# Side-chain replacements in a minibinder for a LytTR family regulator

The target is a LytTR family transcriptional regulator from Cytophagales, or possibly one domain of it.

Target sequence: MNPLLPLSNHTSPRTNQVATIRVNDPLYGWRTRSIHELVMIRGAKGYSWLHWRDGSRHIMAYTLKHYELQLPNAAYIRIHQNCLVNRAFVQKVQLTHKGPMLHLSSGEKVAVSRRRWVSVKRALNPNPWTGVVEDHVPSASFAASDLD

Starting binder sequence: QEKEEQIKKKLQELMKLFLKILAPIFRKDGDEKTVVKFIESVVKLFLKNPKASKKELMKEVMQEFKKYFKNVDNKEVYDILQWFFNAFIKLISQ

Predicted complex (target, then binder):
């Protein structure tokens, strides 16, 4: 049994395991599209709407949870029971009497559920001080945080 | 001829997707036969009017939907129908 090898000085992270999504396009059949063009996903029972940067939409017979499990959770934030948003497309947050609204670069405005606002706010405004230190080690492996 | 078969395959896949998404929505208010009749009616509308504008066809599709599903007044269903039949029109218009 090999002893634990020392960590490489150069980490070889696989930071982005899912970079594309397959969609069933009515004109072109199954196609692969980059997640960097995916603005948001709105889910319902038994299906989801995928909203793309070019303004197009695809409907897929998969749940929002199906996509949430595949997508990088650092890049895609669950803002509502039925909505995942790509943080790269969030232009601003508007606080309204009905709660927070995200304004997306697509022109779309989406509500953030009251229950999720604290976690969404944290995800949109990460600690600006990070130092360029890779071992800002996730503090817990014991499921207290969902980082590991 | 080969183009026609490719379009037919794509239409069949689109119809299968449509049924898969709509069936859970209509389980309580309609049976599968009603959904099939609605789809057949829409296909007949498109075949009868191959030169009609997309806007007019969609208006007629929404009227047909209301005939079959009077108790389903749901914006999400309208959005699904609009997307599906816009795709359908694009397929048959080549």
């Amino acid at each position: 049994m090999n002893p634990l090898l020392p960590l490489s000085n150069h980490t070889s992270p696989r930071t982005n395991q899912v970079a594309t999504i397959r969609v069933n396009d009515p004109l072109y059949g199954w196609r692969t599209r980059s997640i960097h063009e995916l603005v948001m996903i709105r889910g319902a029972k038994g299906y989801s709407w995928l909203h793309w940067r070019d303004g197009s939409r695809h409907i897929m017979a998969y749940t929002l949870k199906h996509y949430e499990l595949q997508l990088p959770n650092a890049a895609y934030i669950r803002i509502h029971q039925n909505c995942l948003v790509n943080r790269a497309f969030v232009q601003k947050v508007q606080l309204t009497h009905k709660g927070p609204m995200l304004h997306l670069s697509s022109g779309e405005k989406v509500a953030v559920s009251r229950r999720r606002w604290v976690s969404v706010k944290r995800a949109l405004n990460p600690n600006p001080w990070t130092g360029v230190v890779e071992d800002h080690v996730p503090s817990a492996s014991f499921a207290a945080s969902d980082l590991d | 001829q080969e183009k026609e078969e490719q379009i037919k395959k794509k239409l069949q896949e689109l119809m299968k997707l449509f049924l898969k998404i709509l069936a859970p929505i209509f389980r309580k208010d309609g049976d599968e036969k009603t959904v099939v009749k609605f789809i057949e009616s829409v296909v007949k509308l498109f075949l009868k009017n191959p030169k009609a504008s997309k806007k007019e066809l969609m208006k007629e599709v929404m009227q047909e939907f209301k005939k079959y599903f009077k108790n389903v007044d749901n914006k999400e269903v309208y959005d699904i129908l609009q997307w599906f039949f816009n795709a359908f029109i694009k397929l048959i218009s080549q």

All structures and effects on binding are a model's predictions, presumably reasonable but never measured.

Trial 1. Leucine 17 to histidine alters a residue in the binder's first helix that grazes target Ile59 and Ala61. The replacement merits a look because it is predicted to impair binding. The binder shifts, leaving His17 loosely against target residues 24–26 and Gly29, while binder Ile80 loses target Tyr47 and Trp49. A polar ring may suit this site less well than leucine. The starting design remains the parent, the best design so far.

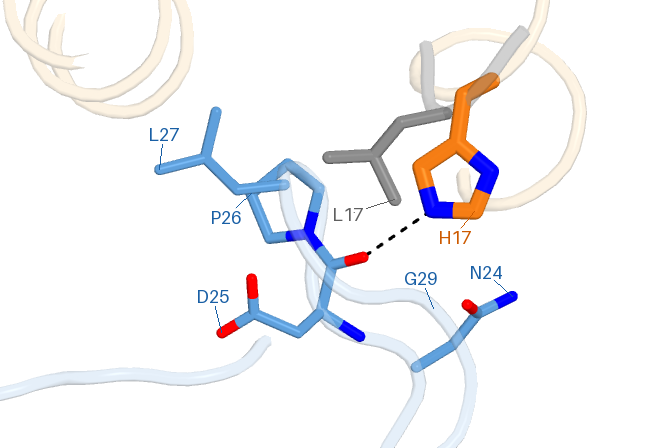
Leucine 17 to histidine near target Asn24, Asp25 and Pro26, with the old binder overlaid on the new pose (old side chain gray, new orange, target blue). These views use one predicted model apiece and draw its polar contacts as dashes; the text counts only contacts that most of the models share.

Trial 2. Lysine 10 to leucine, also in the first helix, removes a hydrogen bond to the backbone of target Leu27. The takeaway is that predicted binding deteriorates sharply. The model cannot place the variant reliably, perhaps because this parent depends on that bond.

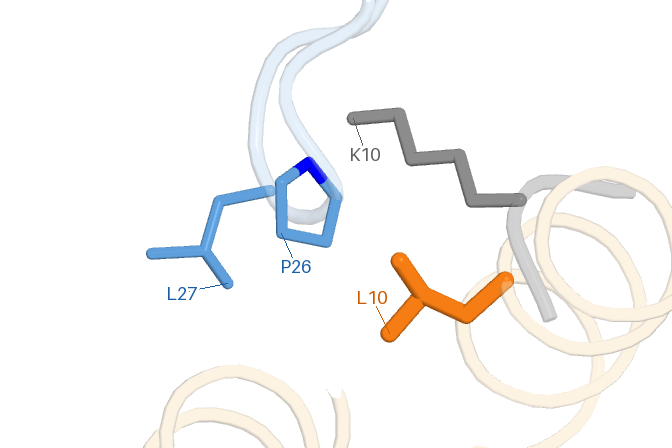
Lysine 10 to leucine, with target Pro26 and Leu27.

Trial 3. Leucine 14 to glutamine accompanies tryptophan 83 to tyrosine. Leu14 rests on target Pro26. Trp83, in the fourth helix, lies against target Pro26, Trp49 and residues 57–59, hydrogen-bonding to the Arg57 backbone. This variant is a keeper, predicted to bind better, and becomes the parent. Gln14 still meets Pro26, while Tyr83 gives up Arg57 and bonds to the target's Ile59 backbone instead. Tyrosine may fit this strand better, though the pair shares the credit.

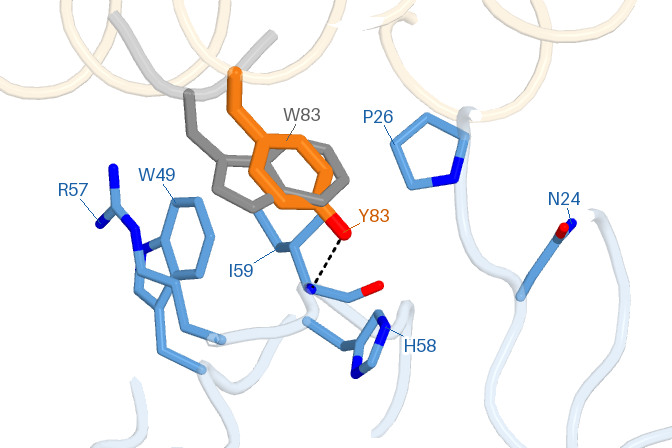
Tryptophan 83 to tyrosine, with target Pro26, Trp49, Arg57, His58 and Ile59.

Trial 4. Tyrosine 83 to phenylalanine removes the hydroxyl from the residue bonded to target Ile59, and leucine 91 to aspartate alters a fourth-helix contact with target Leu27. Bearing these replacements, the binder is expected to bind far less strongly. Phe83 keeps the ring contacts without the hydrogen bond, and Asp91 only brushes Leu27. Either the missing bond or a charge beside a hydrophobic loop could be responsible.

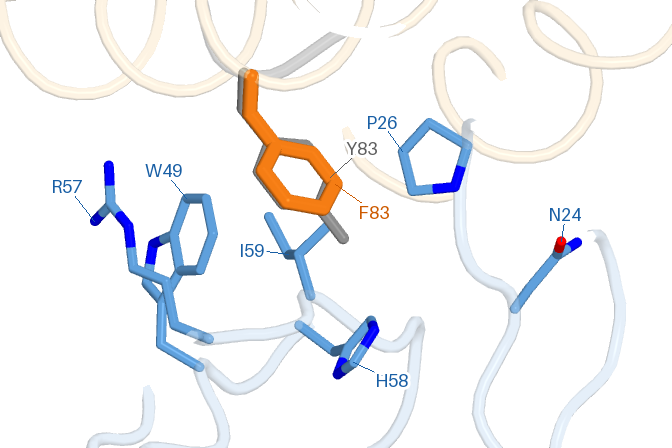
Tyrosine 83 to phenylalanine, with target Pro26, Trp49, His58 and Ile59.

Trial 5. Tyrosine 83 to tryptophan restores the original ring against target Pro26, Trp49, His58 and Ile59, with Gln14 retained in the binder. The computed verdict is unfavorable. The bond to the target's Arg57 backbone returns, but the pose shifts: binder Lys20 leaves target Ala61, and binder Ile21 leaves target Tyr47 and Ile59. This isolates an advantage for tyrosine, whose smaller ring plausibly lets both helices seat together.

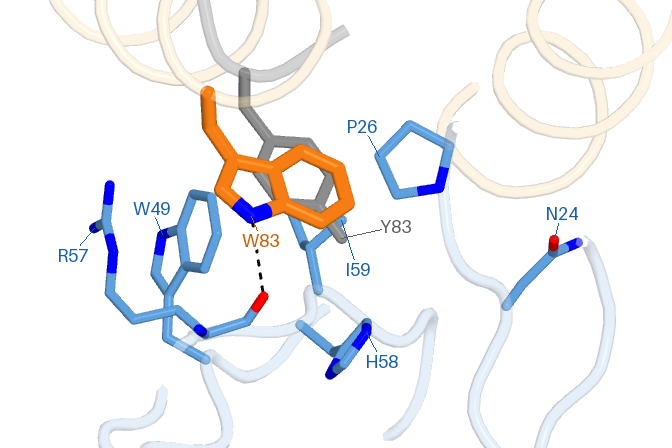
Tyrosine 83 to tryptophan, with target Trp49, Arg57, His58 and Ile59.

Trial 6. Glutamate 76 to aspartate shortens a fourth-helix residue that hydrogen-bonds to target Tyr47 and Trp49, while tyrosine 83 to glutamine removes the ring beside target Trp49 and Ile59. The pair is of interest because it severely impairs predicted binding. No dependable pose emerges. Aspartate may fall short of its partners, and glutamine lacks a broad packing face.

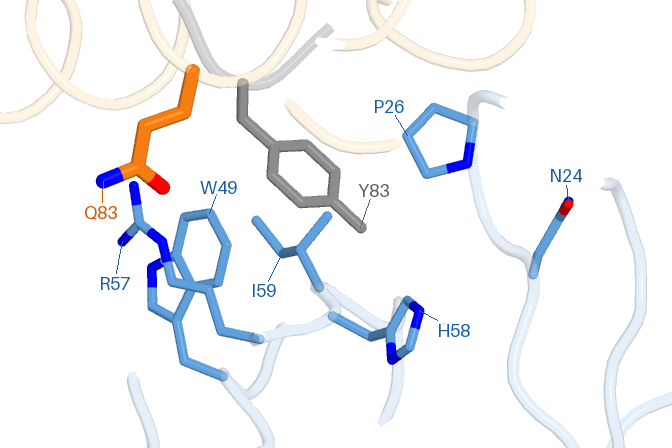
Tyrosine 83 to glutamine, overlaid on the parent's pose, with target Pro26, Trp49 and Ile59.

Trial 7. Tyrosine 83 to glutamine, again removing the ring beside target Trp49 and Ile59, now comes with alanine 87 to serine, at a contact with target Pro26 and Leu27. The upshot is a steep decline in predicted binding. The placement is again uncertain. Both Gln83 variants fare badly, which suggests a need for the aromatic ring, although neither tests it alone.

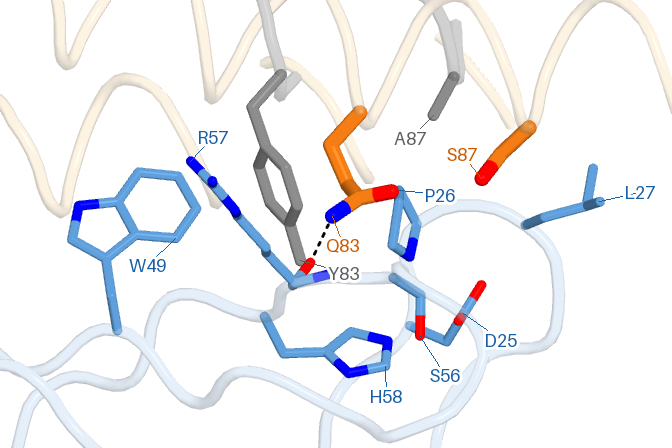
Tyrosine 83 to glutamine and alanine 87 to serine, with target Pro26, Leu27 and Trp49.

Trial 8. Phenylalanine 84 to isoleucine changes a contact with target Ile59, and alanine 87 to tryptophan enlarges the residue facing target Pro26 and Leu27. This variant is dropped, with far weaker predicted binding. Trp87 still meets the loop, but Ile84 has no stable partner. Binder Tyr83 also loses its backbone bond, and binder Ile80 loses target Tyr47. Bulk at 87 may wedge the helix away, or isoleucine may have too little reach.

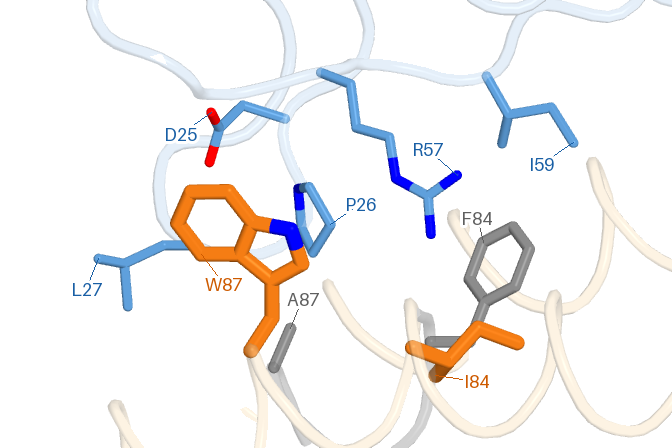
Phenylalanine 84 to isoleucine and alanine 87 to tryptophan, with target Pro26, Leu27 and Ile59.

Trial 9. Lysine 10 to leucine is tried in the present parent, where the lysine has no persistent contact with the target. With this replacement, the binder is predicted to bind more strongly, and it becomes the parent. Leu10 settles against target Pro26 and Leu27. The contrast with trial 2 probably reflects context: with Gln14 and Tyr83 in the binder, there is no lysine bond to forfeit, and leucine adds hydrophobic contact.

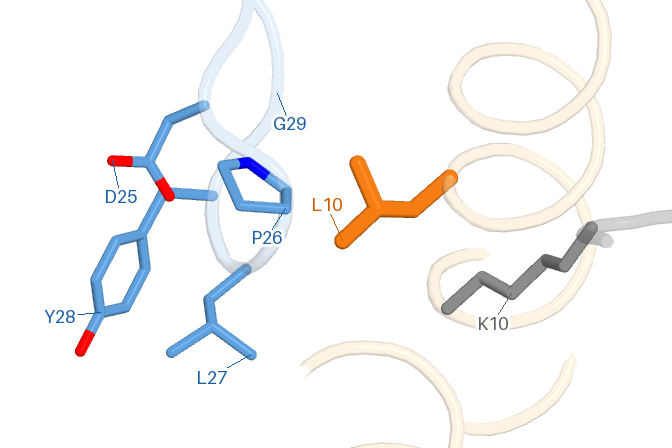
Lysine 10 to leucine near target Pro26 and Leu27, with the old binder overlaid on the new pose.

Trial 10. Glutamate 76 to glutamine removes the charge from a residue that leans on target Tyr47 and hydrogen-bonds to it and Trp49. The predicted verdict is neutral, and the parent stands. Gln76 keeps only the bond to Tyr47, so neither the charge nor the Trp49 bond appears essential.

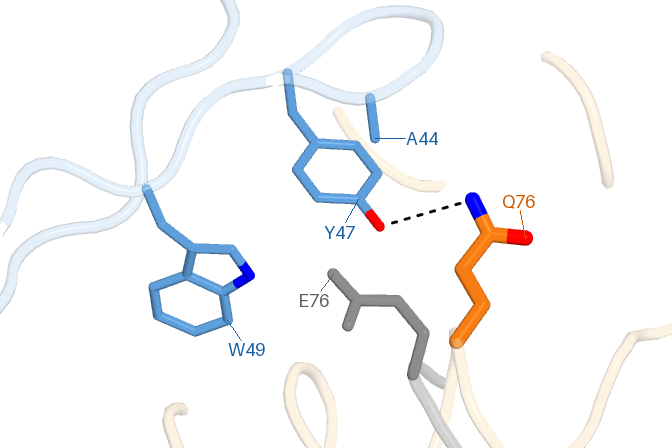
Glutamate 76 to glutamine, with target Tyr47 and Trp49.

Trial 11. Isoleucine 80 to proline alters a fourth-helix contact with target Tyr47 and Ile59, and leucine 91 to isoleucine alters one with target Leu27. The pair deserves attention because it improves predicted binding, giving a new parent. Pro80 lies against target Trp49 and Ile91 against target Pro26, while binder Glu76 loses its hydrogen bonds. Proline often strains a helix, but its ring can stack well on an aromatic face. Better nonpolar fit may outweigh the lost bonds, though the contributions are not separated.

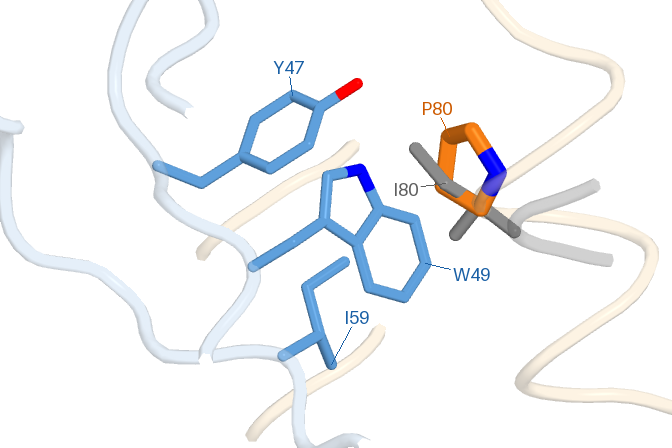
Isoleucine 80 to proline, with target Tyr47, Trp49 and Ile59.

Trial 12. Leucine 17 to serine shrinks a residue now resting on target Asn24, and aspartate 79 to isoleucine changes one that skims target Trp49 and Arg57. The takeaway is that predicted binding deteriorates greatly. The complex cannot be modelled with confidence. Together with trial 1, this hints that position 17 prefers a nonpolar side chain, but losing an acid near Arg57 could also matter.

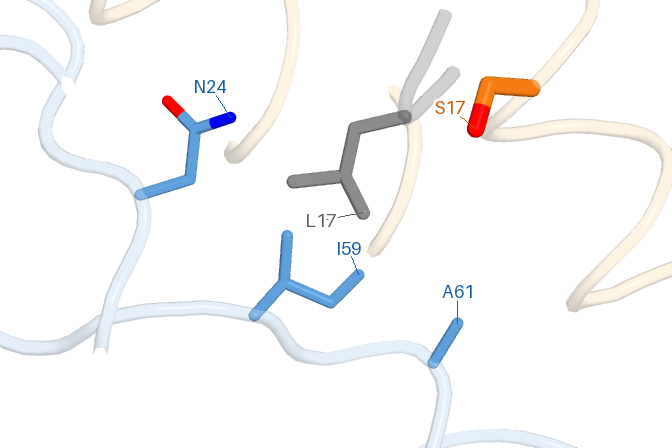
Leucine 17 to serine, overlaid on the parent's pose, with target Asn24, Ile59 and Ala61.

Trial 13. Proline 24 to asparagine changes a first-helix residue with no lasting target contact, and lysine 90 to leucine changes a fourth-helix residue that grazes target Leu27. This variant is set aside, being predicted to bind worse. The binder's new Asn24 bonds to the backbone of target Gly46, and Leu90 packs against Leu27. Other contacts form too, but binder Pro80 loses target Trp49 and binder Tyr83 loses target His58. The gains seem to displace more valuable packing.

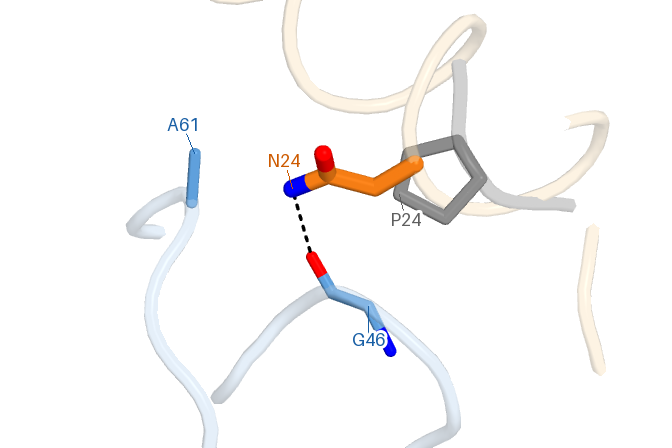
Proline 24 to asparagine near target Gly46 and Ala61, with the old binder overlaid on the new pose.

Trial 14. Lysine 90 to leucine is tried alone, at the same glancing contact with target Leu27. So modified, the binder is expected to bind with about unchanged strength, and the parent stays. Leu90 is as peripheral as the lysine, which points to proline 24 to asparagine as the likelier cause of the previous result.

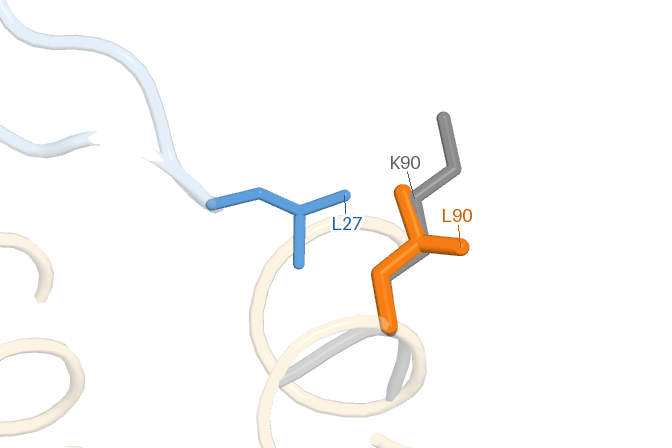
Lysine 90 to leucine, with target Leu27.

Trial 15. Glutamate 13 to asparagine alters a first-helix hydrogen bond to target Trp30, and glutamate 76 to aspartate shortens a residue now only brushing target Tyr47. The computed verdict is neutral, so neither is kept. Asn13 bonds to target Asn24 instead, Asp76 stays marginal, and binder Pro80 gains contact with Tyr47. One polar contact apparently substitutes for another.

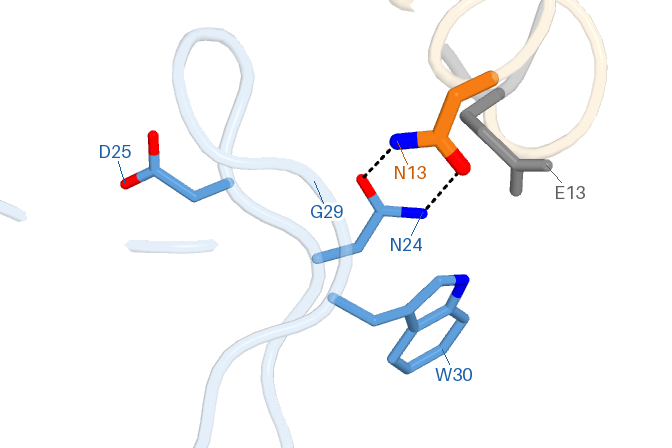
Glutamate 13 to asparagine, with target Asn24 and Trp30.

Trial 16. Proline 24 to asparagine, at a position without a steady partner, is paired with glutamate 76 to aspartate, at the fringe of target Tyr47. The combination is instructive because it impairs predicted binding. Binder Asn24 bonds to the backbones of target Gly46 and Ala61, and the Asp76 backbone bonds to Tyr47. As in trial 13, however, binder Pro80 and Tyr83 lose target Trp49 and His58 respectively. The shared asparagine probably draws the binder into a poorer register despite the added bonds.

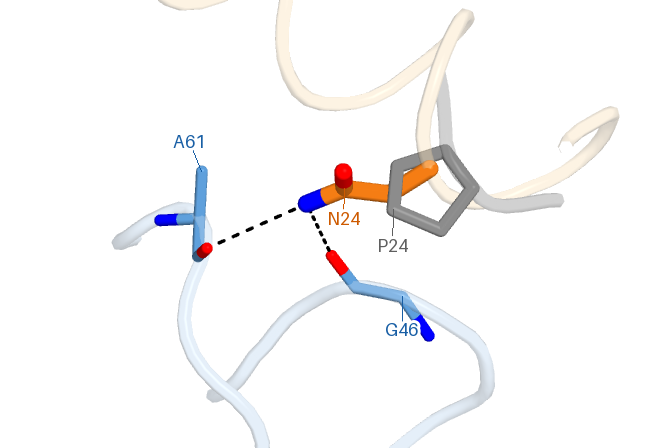
Proline 24 to asparagine, with target Gly46 and Ala61 and the old binder overlaid on the new pose.

Trial 17. Alanine 87 to phenylalanine and isoleucine 91 to leucine both alter contacts with target Pro26. The upshot is that predicted binding declines. Phe87 reaches target Pro26 and Leu27, but Leu91 loses steady contact, and binder Pro80 moves from target Trp49 to Tyr47. As in trial 8, a large ring at 87 may crowd the loop, though it is never tested alone.

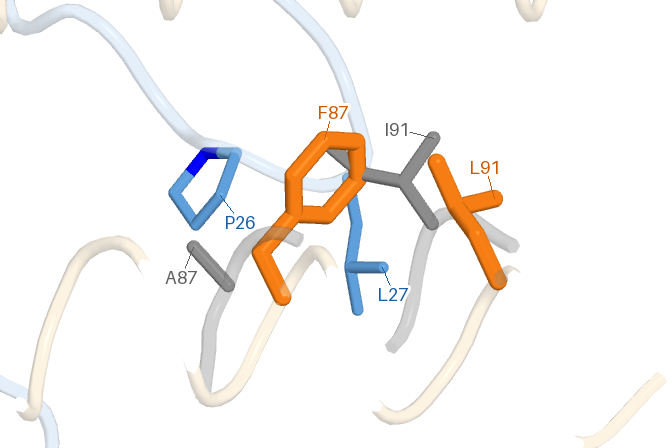
Alanine 87 to phenylalanine and isoleucine 91 to leucine, with target Pro26 and Leu27.

The best design is the variant from trial 11, carrying Leu10, Gln14, Pro80, Tyr83 and Ile91. It has a confidently modelled interface and is predicted to bind far better than the starting design.

Final binder sequence: QEKEEQIKKLLQEQMKLFLKILAPIFRKDGDEKTVVKFIESVVKLFLKNPKASKKELMKEVMQEFKKYFKNVDNKEVYDPLQYFFNAFIKIISQ

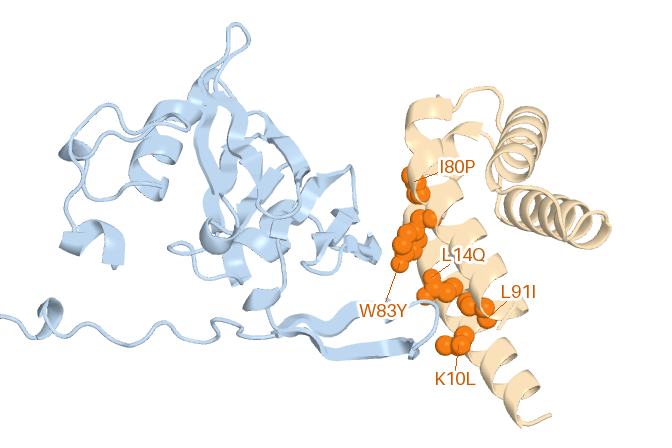
The final complex, with the target pale blue, the binder pale orange and side chains that differ from the start as orange spheres.

The predictions favor a binder that covers two largely nonpolar patches. On the target's Pro26–Leu27 loop, they favor aliphatic side chains: leucine at binder position 10, once the lysine has no bond to make, a small alanine at 87 and isoleucine at 91. On the strand surface bearing target Tyr47, Trp49, His58 and Ile59, they favor tyrosine at binder position 83, flanked by Pro80 and Phe84, with Ile21 from the first helix. The ring's fit may matter most, since Tyr83's backbone bond is not evident in the final model.

Between these patches, binder Leu17 rests on target Asn24 and binder Gln14 hydrogen-bonds to it. Binder positions 13, 76 and 90 appear tolerant of the replacements tried in later parents. The predictions argue against histidine or serine at 17, asparagine at 24, loss of the ring at 83, bulky aromatics at 87 and aspartate at 91, although most of this evidence comes from paired replacements. They also disfavor peripheral hydrogen bonds gained at the expense of packing on target Trp49 and His58.